Client: The target is phosphoserine phosphatase: MKRGYRVSQVLKPKTLVQCDFDGTITEEDVSFSILGAFANGDWRQLLADHREGRISVGCFNQKAFAMVRASEHAMIEVAKRKAKTRDGFEELVNRCHRNGFRLVIVSNGLDFYIKEILEDVGIDDIEVFAAQTEFCPEGIRVQYVGPNGNLLDEGFKEAYTKLFLAEGYRIMYVGNGVSDIGPAQLAHHIFACGELLRHCNRASIPCTPFVNLNDVAKRLEIL

The starting minibinder is: MDPDSPESRFRRLYMARKLREIARYARRYARFARDGSPRGRREARRLARFLSDTLAHFFRIFLR

Co-folded model of the target and the binder:
């Protein structure tokens, strides 16, 4: 009987696909659609402050969603209406399952609308790490629970990328935005659209551009 | 840590939500496992992998 264990087989890399949500899985940013519909204040100034580095993403989302005056139900209805998933999302999920790749969504968005959108399209057994929300009579509380249970106000996506690296994963990163620049550079391969793609090109960072998620799924076949 | 602090309360809420999620998917797993069809068996395997990863995350946070 063979003992069945060899060092070379232990060292074979396992693959994780870390995928952003808003603007990557969805064509548009769903959180901005919710804020546009329901925020009772100048959330766009808060976004500008965040983009200029004056406040963290955690601070932005806490302040912006504190301006929201709507029921959870109303916000979910907007989220579902605005959430056009990119072509090829189902194929990406199926590819990951067939190849034994772990697929995780790590997003600065809010867990409640992400989970509702995934349920609506029939793909709801994907790991999601996003801002935890609590609906209270006095408003919405938004917090990011990092991989070690610590509350974070920045670096949320990067913290999970670092966890997955420490767990021994080869990481395929899929993203679209400025907040993906940091975590994507830790990955073994970058799939990029939008601002992430423009940044990679300007900085001469190797990446694979994509238009839809079929492009990503097809490339994962040979990686 | 102060058990009444906002951080402690939020951590307990997060863990409670994770436990409810685990329970929901475990019940779904049980339904597909009873089904026994090729589709049911495929769905059960997908849920088992998901549950394994979700439990690992839960215990990582719980044990810290």

Consultant: All structures and effects on binding discussed here are computer predictions, not measurements.

Client: The first mutant combines Leu13→Ile, Tyr14→His and Arg49→Asp. On the target, Leu13 grazes Gln132 and Glu134, Tyr14 rests against Gln132 and Val145, and Arg49 brushes His97. What happens?

Consultant: There is a large predicted loss, so the starting design remains the baseline. No reliable bound structure emerges, and the three replacements cannot be judged separately.

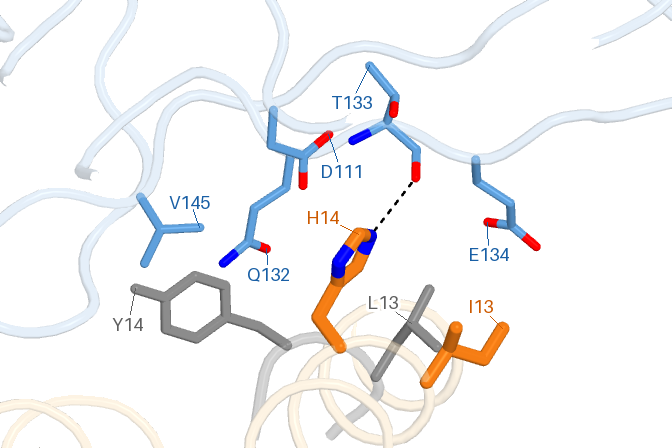
Tyr14→His and Leu13→Ile near the target's Gln132, Glu134 and Val145, with old side chains gray, new ones orange and target residues blue. In every panel, a dashed line is a polar contact in that particular model; the discussion ignores those that don't recur across predictions.

Client: What about His57→Phe? This second-helix histidine lies against the target's Phe129.

Consultant: The modelled interaction gets weaker. Phenylalanine keeps that contact and also reaches the target's Pro147 and Tyr160, while the binder's Arg64 moves its hydrogen bond to the backbone of target Asn148. The added packing doesn't explain a loss; perhaps this site suits a smaller, more polar ring.

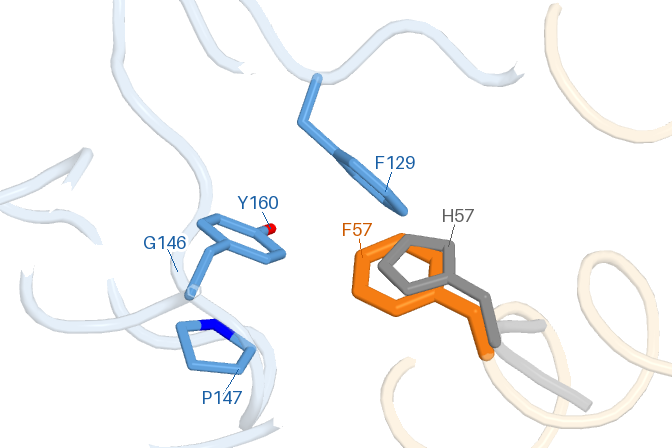
His57→Phe beside the target's Phe129, Pro147 and Tyr160.

Client: In the same helix, Arg46 leans on the target's His97. How does Arg46→Ser fare?

Consultant: It brings a large predicted loss, with no dependable docking. Serine is probably too short to reach His97, and it gives up a positive charge near the target's Asp125.

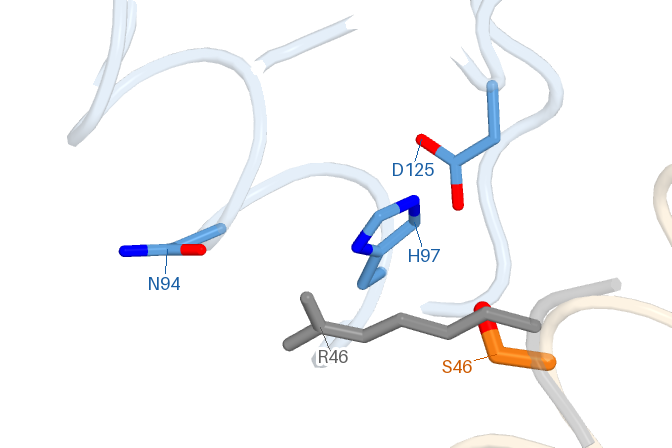
Arg46→Ser overlaid on the baseline's pose, with the target's His97 and Asp125.

Client: Next are Phe10→Leu, Arg17→Leu and Arg60→Met. Phe10 packs against target Gln132, Gln143 and Leu151. Arg17 touches target Gln132 and hydrogen-bonds to the Thr133 backbone, while Arg60 lies along target Leu163 and forms a salt bridge with Glu167.

Consultant: The modelled interaction gets much weaker, and the binder's position becomes uncertain. Leucine and methionine cannot reproduce the arginines' polar bonds, and leucine offers less surface than phenylalanine. Any of these could matter.

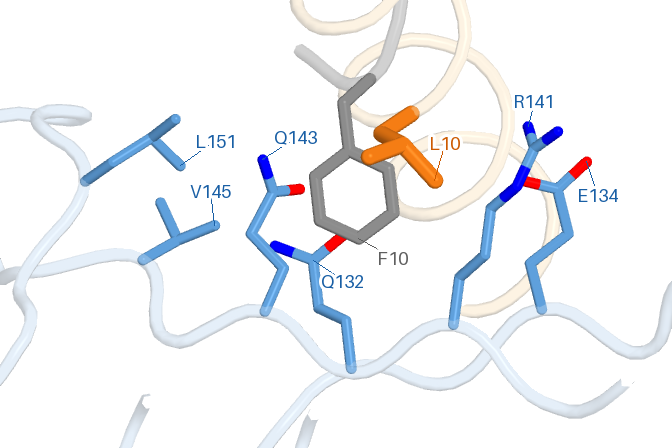
Phe10→Leu among the target's Gln132, Gln143 and Leu151.

Client: And Phe10→Gln with Arg24→Asn and Arg46→Asn? Phe10 and Arg46 have the contacts just described, and Arg24 only skims the target's Glu119.

Consultant: A large predicted loss, without a credible complex. Shortening Arg46 was costly by itself and may be so here, though the missing aromatic ring or the change at position 24 could contribute.

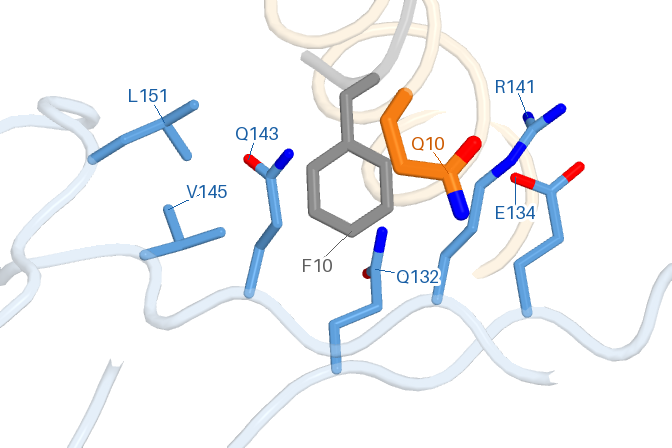
Phe10→Gln overlaid on the baseline's pose, near the target's Gln132, Gln143 and Leu151.

Client: Take Arg9→Gln, Tyr25→Lys and Arg28→Tyr, all in the first helix. Arg9 pairs with target Glu134, although it sits near the like-charged Arg141. Tyr25 hydrogen-bonds to the backbone of target Asp124, whose side chain pairs with Arg28.

Consultant: Together they make the modelled interaction far weaker, and no clear binding mode remains. Removing the partners of those acidic target residues is a plausible cause, but no replacement is isolated.

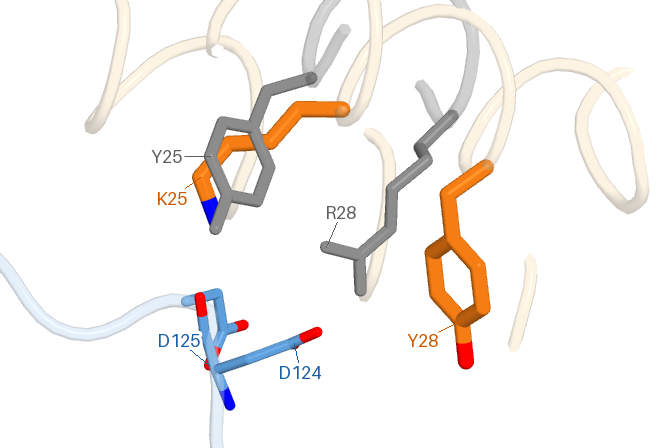
Tyr25→Lys and Arg28→Tyr overlaid on the baseline's pose, by the target's Asp124 and Asp125.

Client: The binder's Arg11 hydrogen-bonds to the backbone of target Gly149. What does Arg11→Gln do?

Consultant: It gives a predicted loss. Glutamine hardly reaches Gly149, and the bond disappears. It can donate hydrogen bonds too, so the likely problem is its shorter reach toward this target loop.

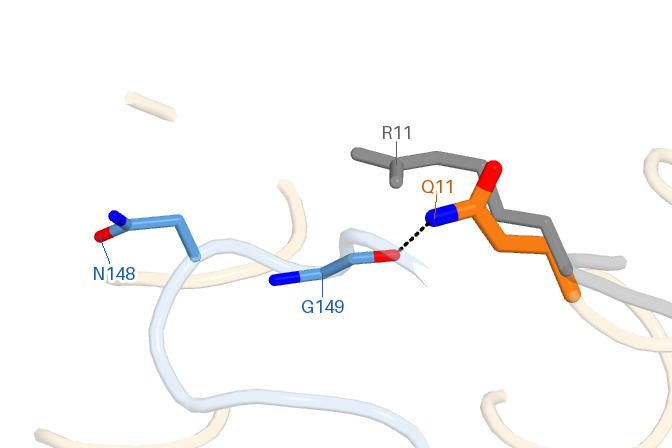
Arg11→Gln next to the target's Asn148 and Gly149.

Client: Now Tyr14→Arg, Arg46→Lys and Arg49→Ser. The tyrosine covers target Gln132 and Val145; Arg46 touches target His97, as Arg49 faintly does.

Consultant: The predicted loss is large, and the binder finds no settled placement. Position 14 may need a ring, or lysine may be a poor substitute for arginine's flat, charged tip. This mutant can't distinguish those from an effect at position 49.

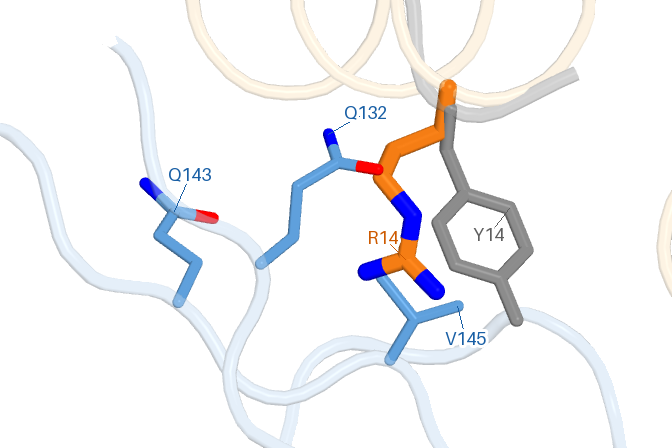
Tyr14→Arg overlaid on the baseline's pose, with the target's Gln132, Gln143 and Val145.

Client: How about Tyr25→Asn alone? That is the tyrosine bonded to the backbone of target Asp124.

Consultant: The modelled interaction gets stronger, and this mutant becomes the baseline. Asparagine only brushes target Asp125. Elsewhere, the binder's Arg60 gains a hydrogen bond to the backbone of target Pro147, while Glu21 loses its salt bridge to target Lys115 and Arg64 its bond to target Asn148. These contacts don't readily explain the gain; a less bulky side chain may let the binder settle better.

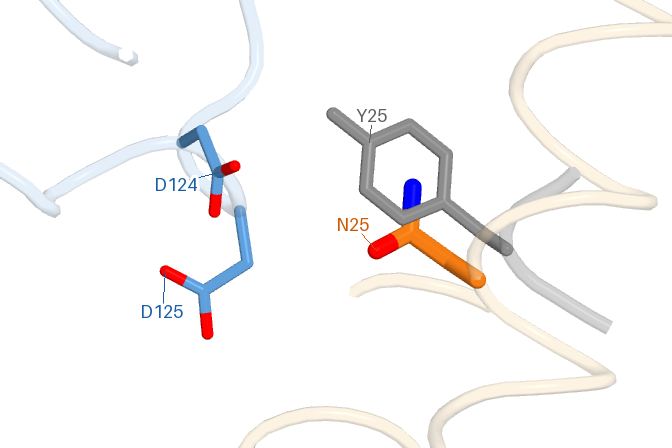
Tyr25→Asn beside the target's Asp124 and Asp125.

Client: On that baseline come Pro6→Glu, Tyr14→His and Asn25→Gln. Pro6 has no lasting target contact. Tyr14 packs against target Gln132 and Val145, also bonding to Gln132 through its own backbone, and Asn25 grazes target Asp125.

Consultant: This is a predicted gain, and all three enter the baseline. Glu6 packs against and hydrogen-bonds to target Gln143. His14 touches target Phe129 as well as Gln132 and Val145. Gln25 restores the bond to the target's Asp124 backbone and rests on Asp125. The binder's Arg11 also bonds to target Gly149 and Asn150.

Better polar reach at both ends of the first helix may be responsible, though no single replacement can take the credit. Tyr14→His was also in the first mutant, so a combination's loss need not condemn each member.

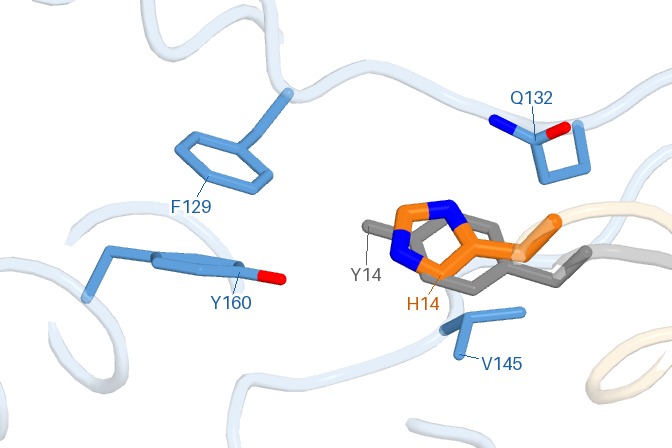
Tyr14→His among the target's Phe129, Gln132, Val145 and Tyr160.

Client: Consider Lys18→Leu, His57→Phe and Ile61→Val. Lys18 bonds to the backbone of target Val128 and lies on Phe129, near the like-charged Lys115. His57 also touches target Phe129, and Ile61 contacts target Pro147 and Gly149.

Consultant: The modelled interaction weakens sharply, leaving no trustworthy arrangement. His57→Phe was already unfavorable alone. Leucine's inability to make lysine's hydrogen bond and valine's smaller surface may add to that.

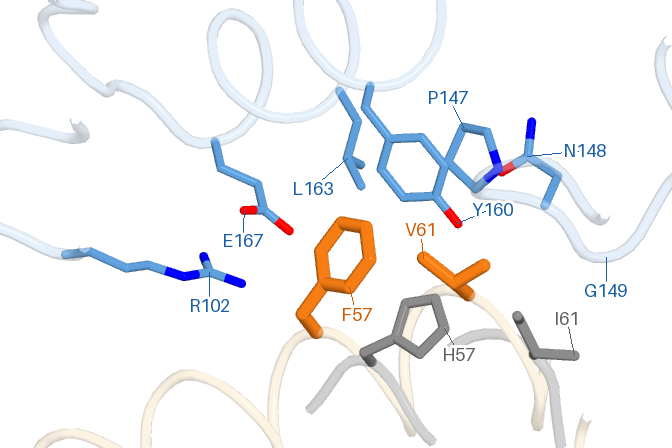
His57→Phe and Ile61→Val overlaid on the baseline's pose, near the target's Pro147, Gly149 and Tyr160.

Client: What of Arg11→Ala, Leu13→Ile and Arg28→Lys? Arg11 bonds to target Gly149 and Asn150, Leu13 skims target Gln132 and Thr133, and Arg28 pairs with target Asp124.

Consultant: They produce a large predicted loss. Lys28 keeps the salt bridge, but Ala11 makes no lasting contact and Ile13 just brushes target Glu134. The binder's Glu6 and Glu7 lose touch with target Gln143 and Asn150 respectively, although Glu21 regains target Lys115. The start of the first helix seems to loosen.

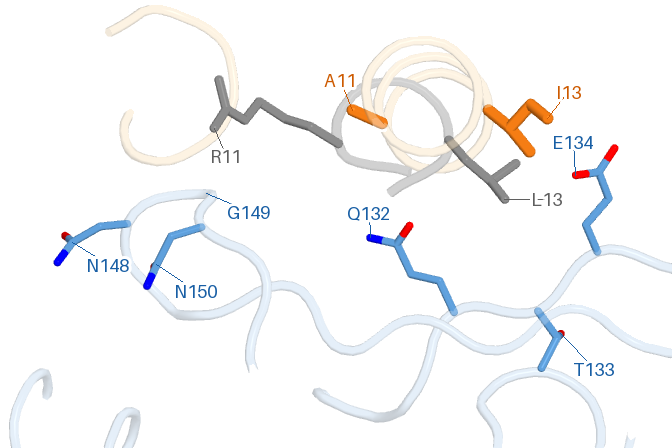
Arg11→Ala and Leu13→Ile with the target's Gln132, Glu134, Gly149 and Asn150.

Client: And Leu13→Ile by itself, given its light contact with target Gln132 and Thr133?

Consultant: Even alone, it makes the modelled interaction much weaker. Isoleucine grazes target Glu134, and His14 gains a bond to target Gln132. However, Glu6 stops packing on target Gln143, Phe10 on target Gln132, and Arg11 loses its bond to target Asn150. Isoleucine branches next to the backbone and suits helices less well than leucine, so it may unsettle its neighbors. That could also help explain the first mutant.

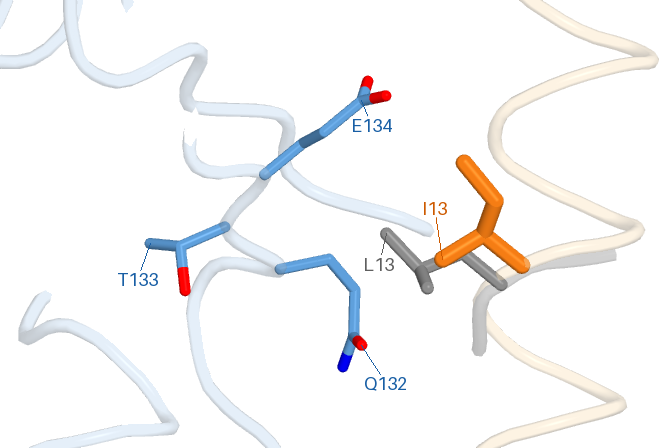
Leu13→Ile near the target's Gln132, Thr133 and Glu134.

Client: What about Arg11→Ala alone, at the residue holding target Gly149 and Asn150?

Consultant: The predicted loss is large, with no convincing bound structure. Alanine has neither reach nor a side-chain hydrogen-bond donor. Along with the glutamine result, this suggests the target loop needs a long donor.

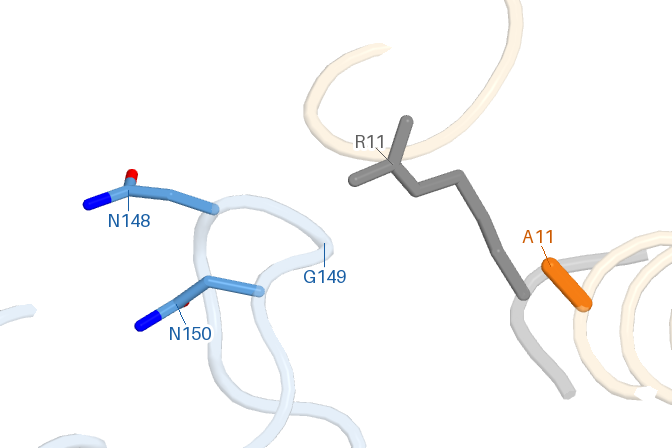
Arg11→Ala facing the target's Asn148, Gly149 and Asn150.

Client: Arg45, in the binder's second helix, has no regular target contact. How does Arg45→Asp do?

Consultant: The modelled interaction is essentially unchanged, and the baseline stays. Aspartate makes no steady contact either, which probably explains why reversing the charge is tolerated.

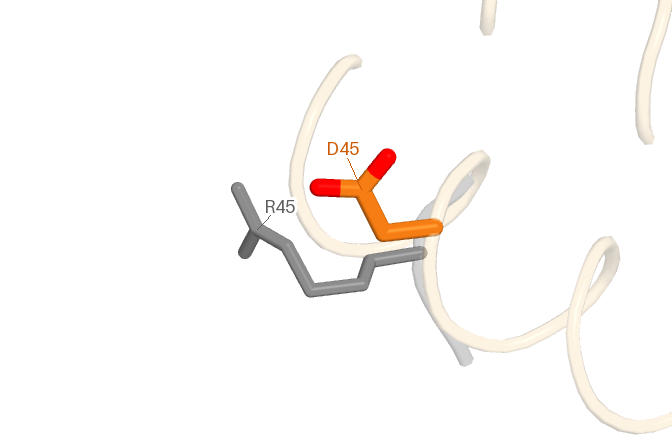
Arg45→Asp, with no target residue close enough to be drawn.

Client: And Arg60→Val? The arginine lies along target Leu163 and pairs with Glu167.

Consultant: That brings a large predicted loss, and the docking becomes unreliable. Valine is short and uncharged, so it probably forfeits both contacts. Methionine, in an earlier combination, also lacked the charge.

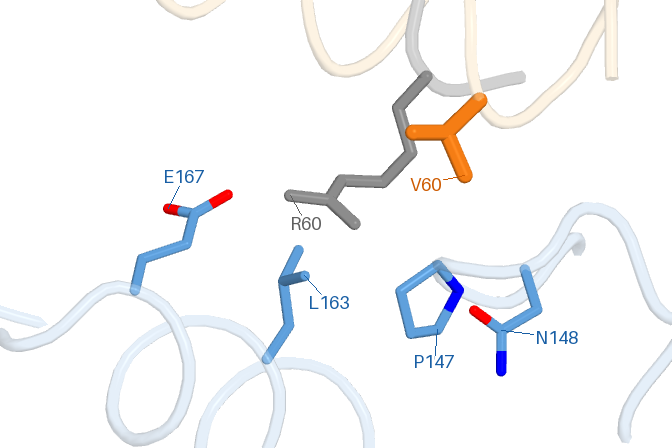
Arg60→Val near the target's Leu163 and Glu167.

Client: What does Lys18→Glu do? Lys18 bonds to the target's Val128 backbone and touches Phe129, but is close to target Lys115.

Consultant: The modelled interaction gets far weaker, with no well-defined complex. Pairing with Lys115 might look attractive, but glutamate, like leucine, has no side-chain donor for a backbone carbonyl. That bond may matter more than the nearby repulsion.

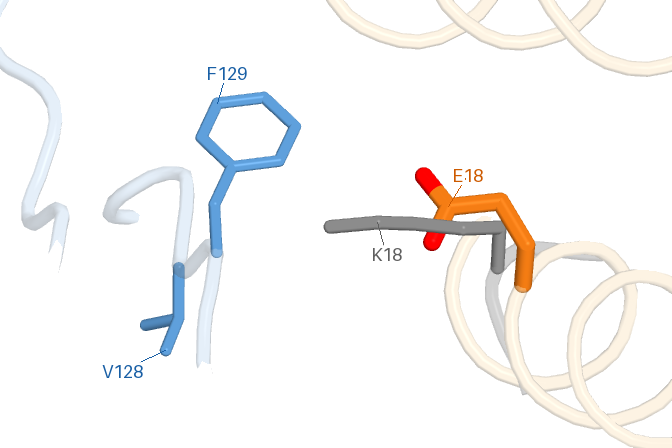
Lys18→Glu beside the target's Val128 and Phe129.

Client: Which design is best overall?

Consultant: The one carrying Pro6→Glu, Tyr14→His and Tyr25→Gln, a large predicted gain over the start with a confidently modelled interface: MDPDSEESRFRRLHMARKLREIARQARRYARFARDGSPRGRREARRLARFLSDTLAHFFRIFLR

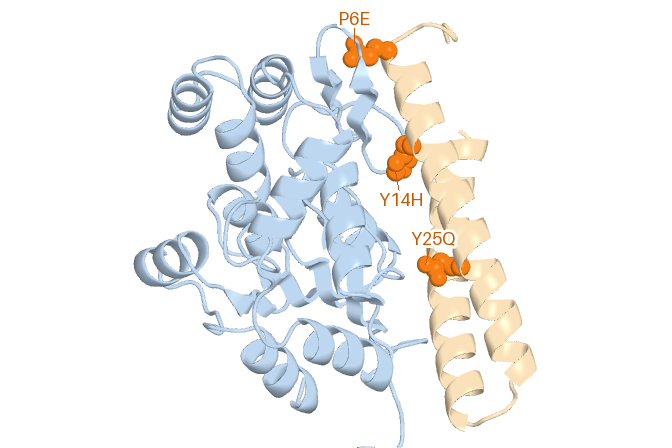
The final complex, target pale blue and binder pale orange, with side chains that differ from the start as orange spheres.

Client: So what does this target want from a binder?

Consultant: The predictions favor long, positively charged side chains at particular binder positions: Arg11 for the target's Gly149 and Asn150, Lys18 for its Val128 backbone, Arg46 for His97 and Asp125, and Arg60 for Leu163 and Glu167. They also favor leucine over isoleucine at 13, histidine over phenylalanine at 57, and an amide over tyrosine at 25.

Glu6 and His14 are supported only as part of a group. The binder's Phe10, Arg9, Arg17, Arg28 and Ile61 look worth keeping for their packing or polar bonds, though none is tested alone. Position 45 appears tolerant. The predictions argue against shortening the contacting arginines, reversing the charge at 18, or assuming that extra hydrophobic contact or a conservative swap is harmless.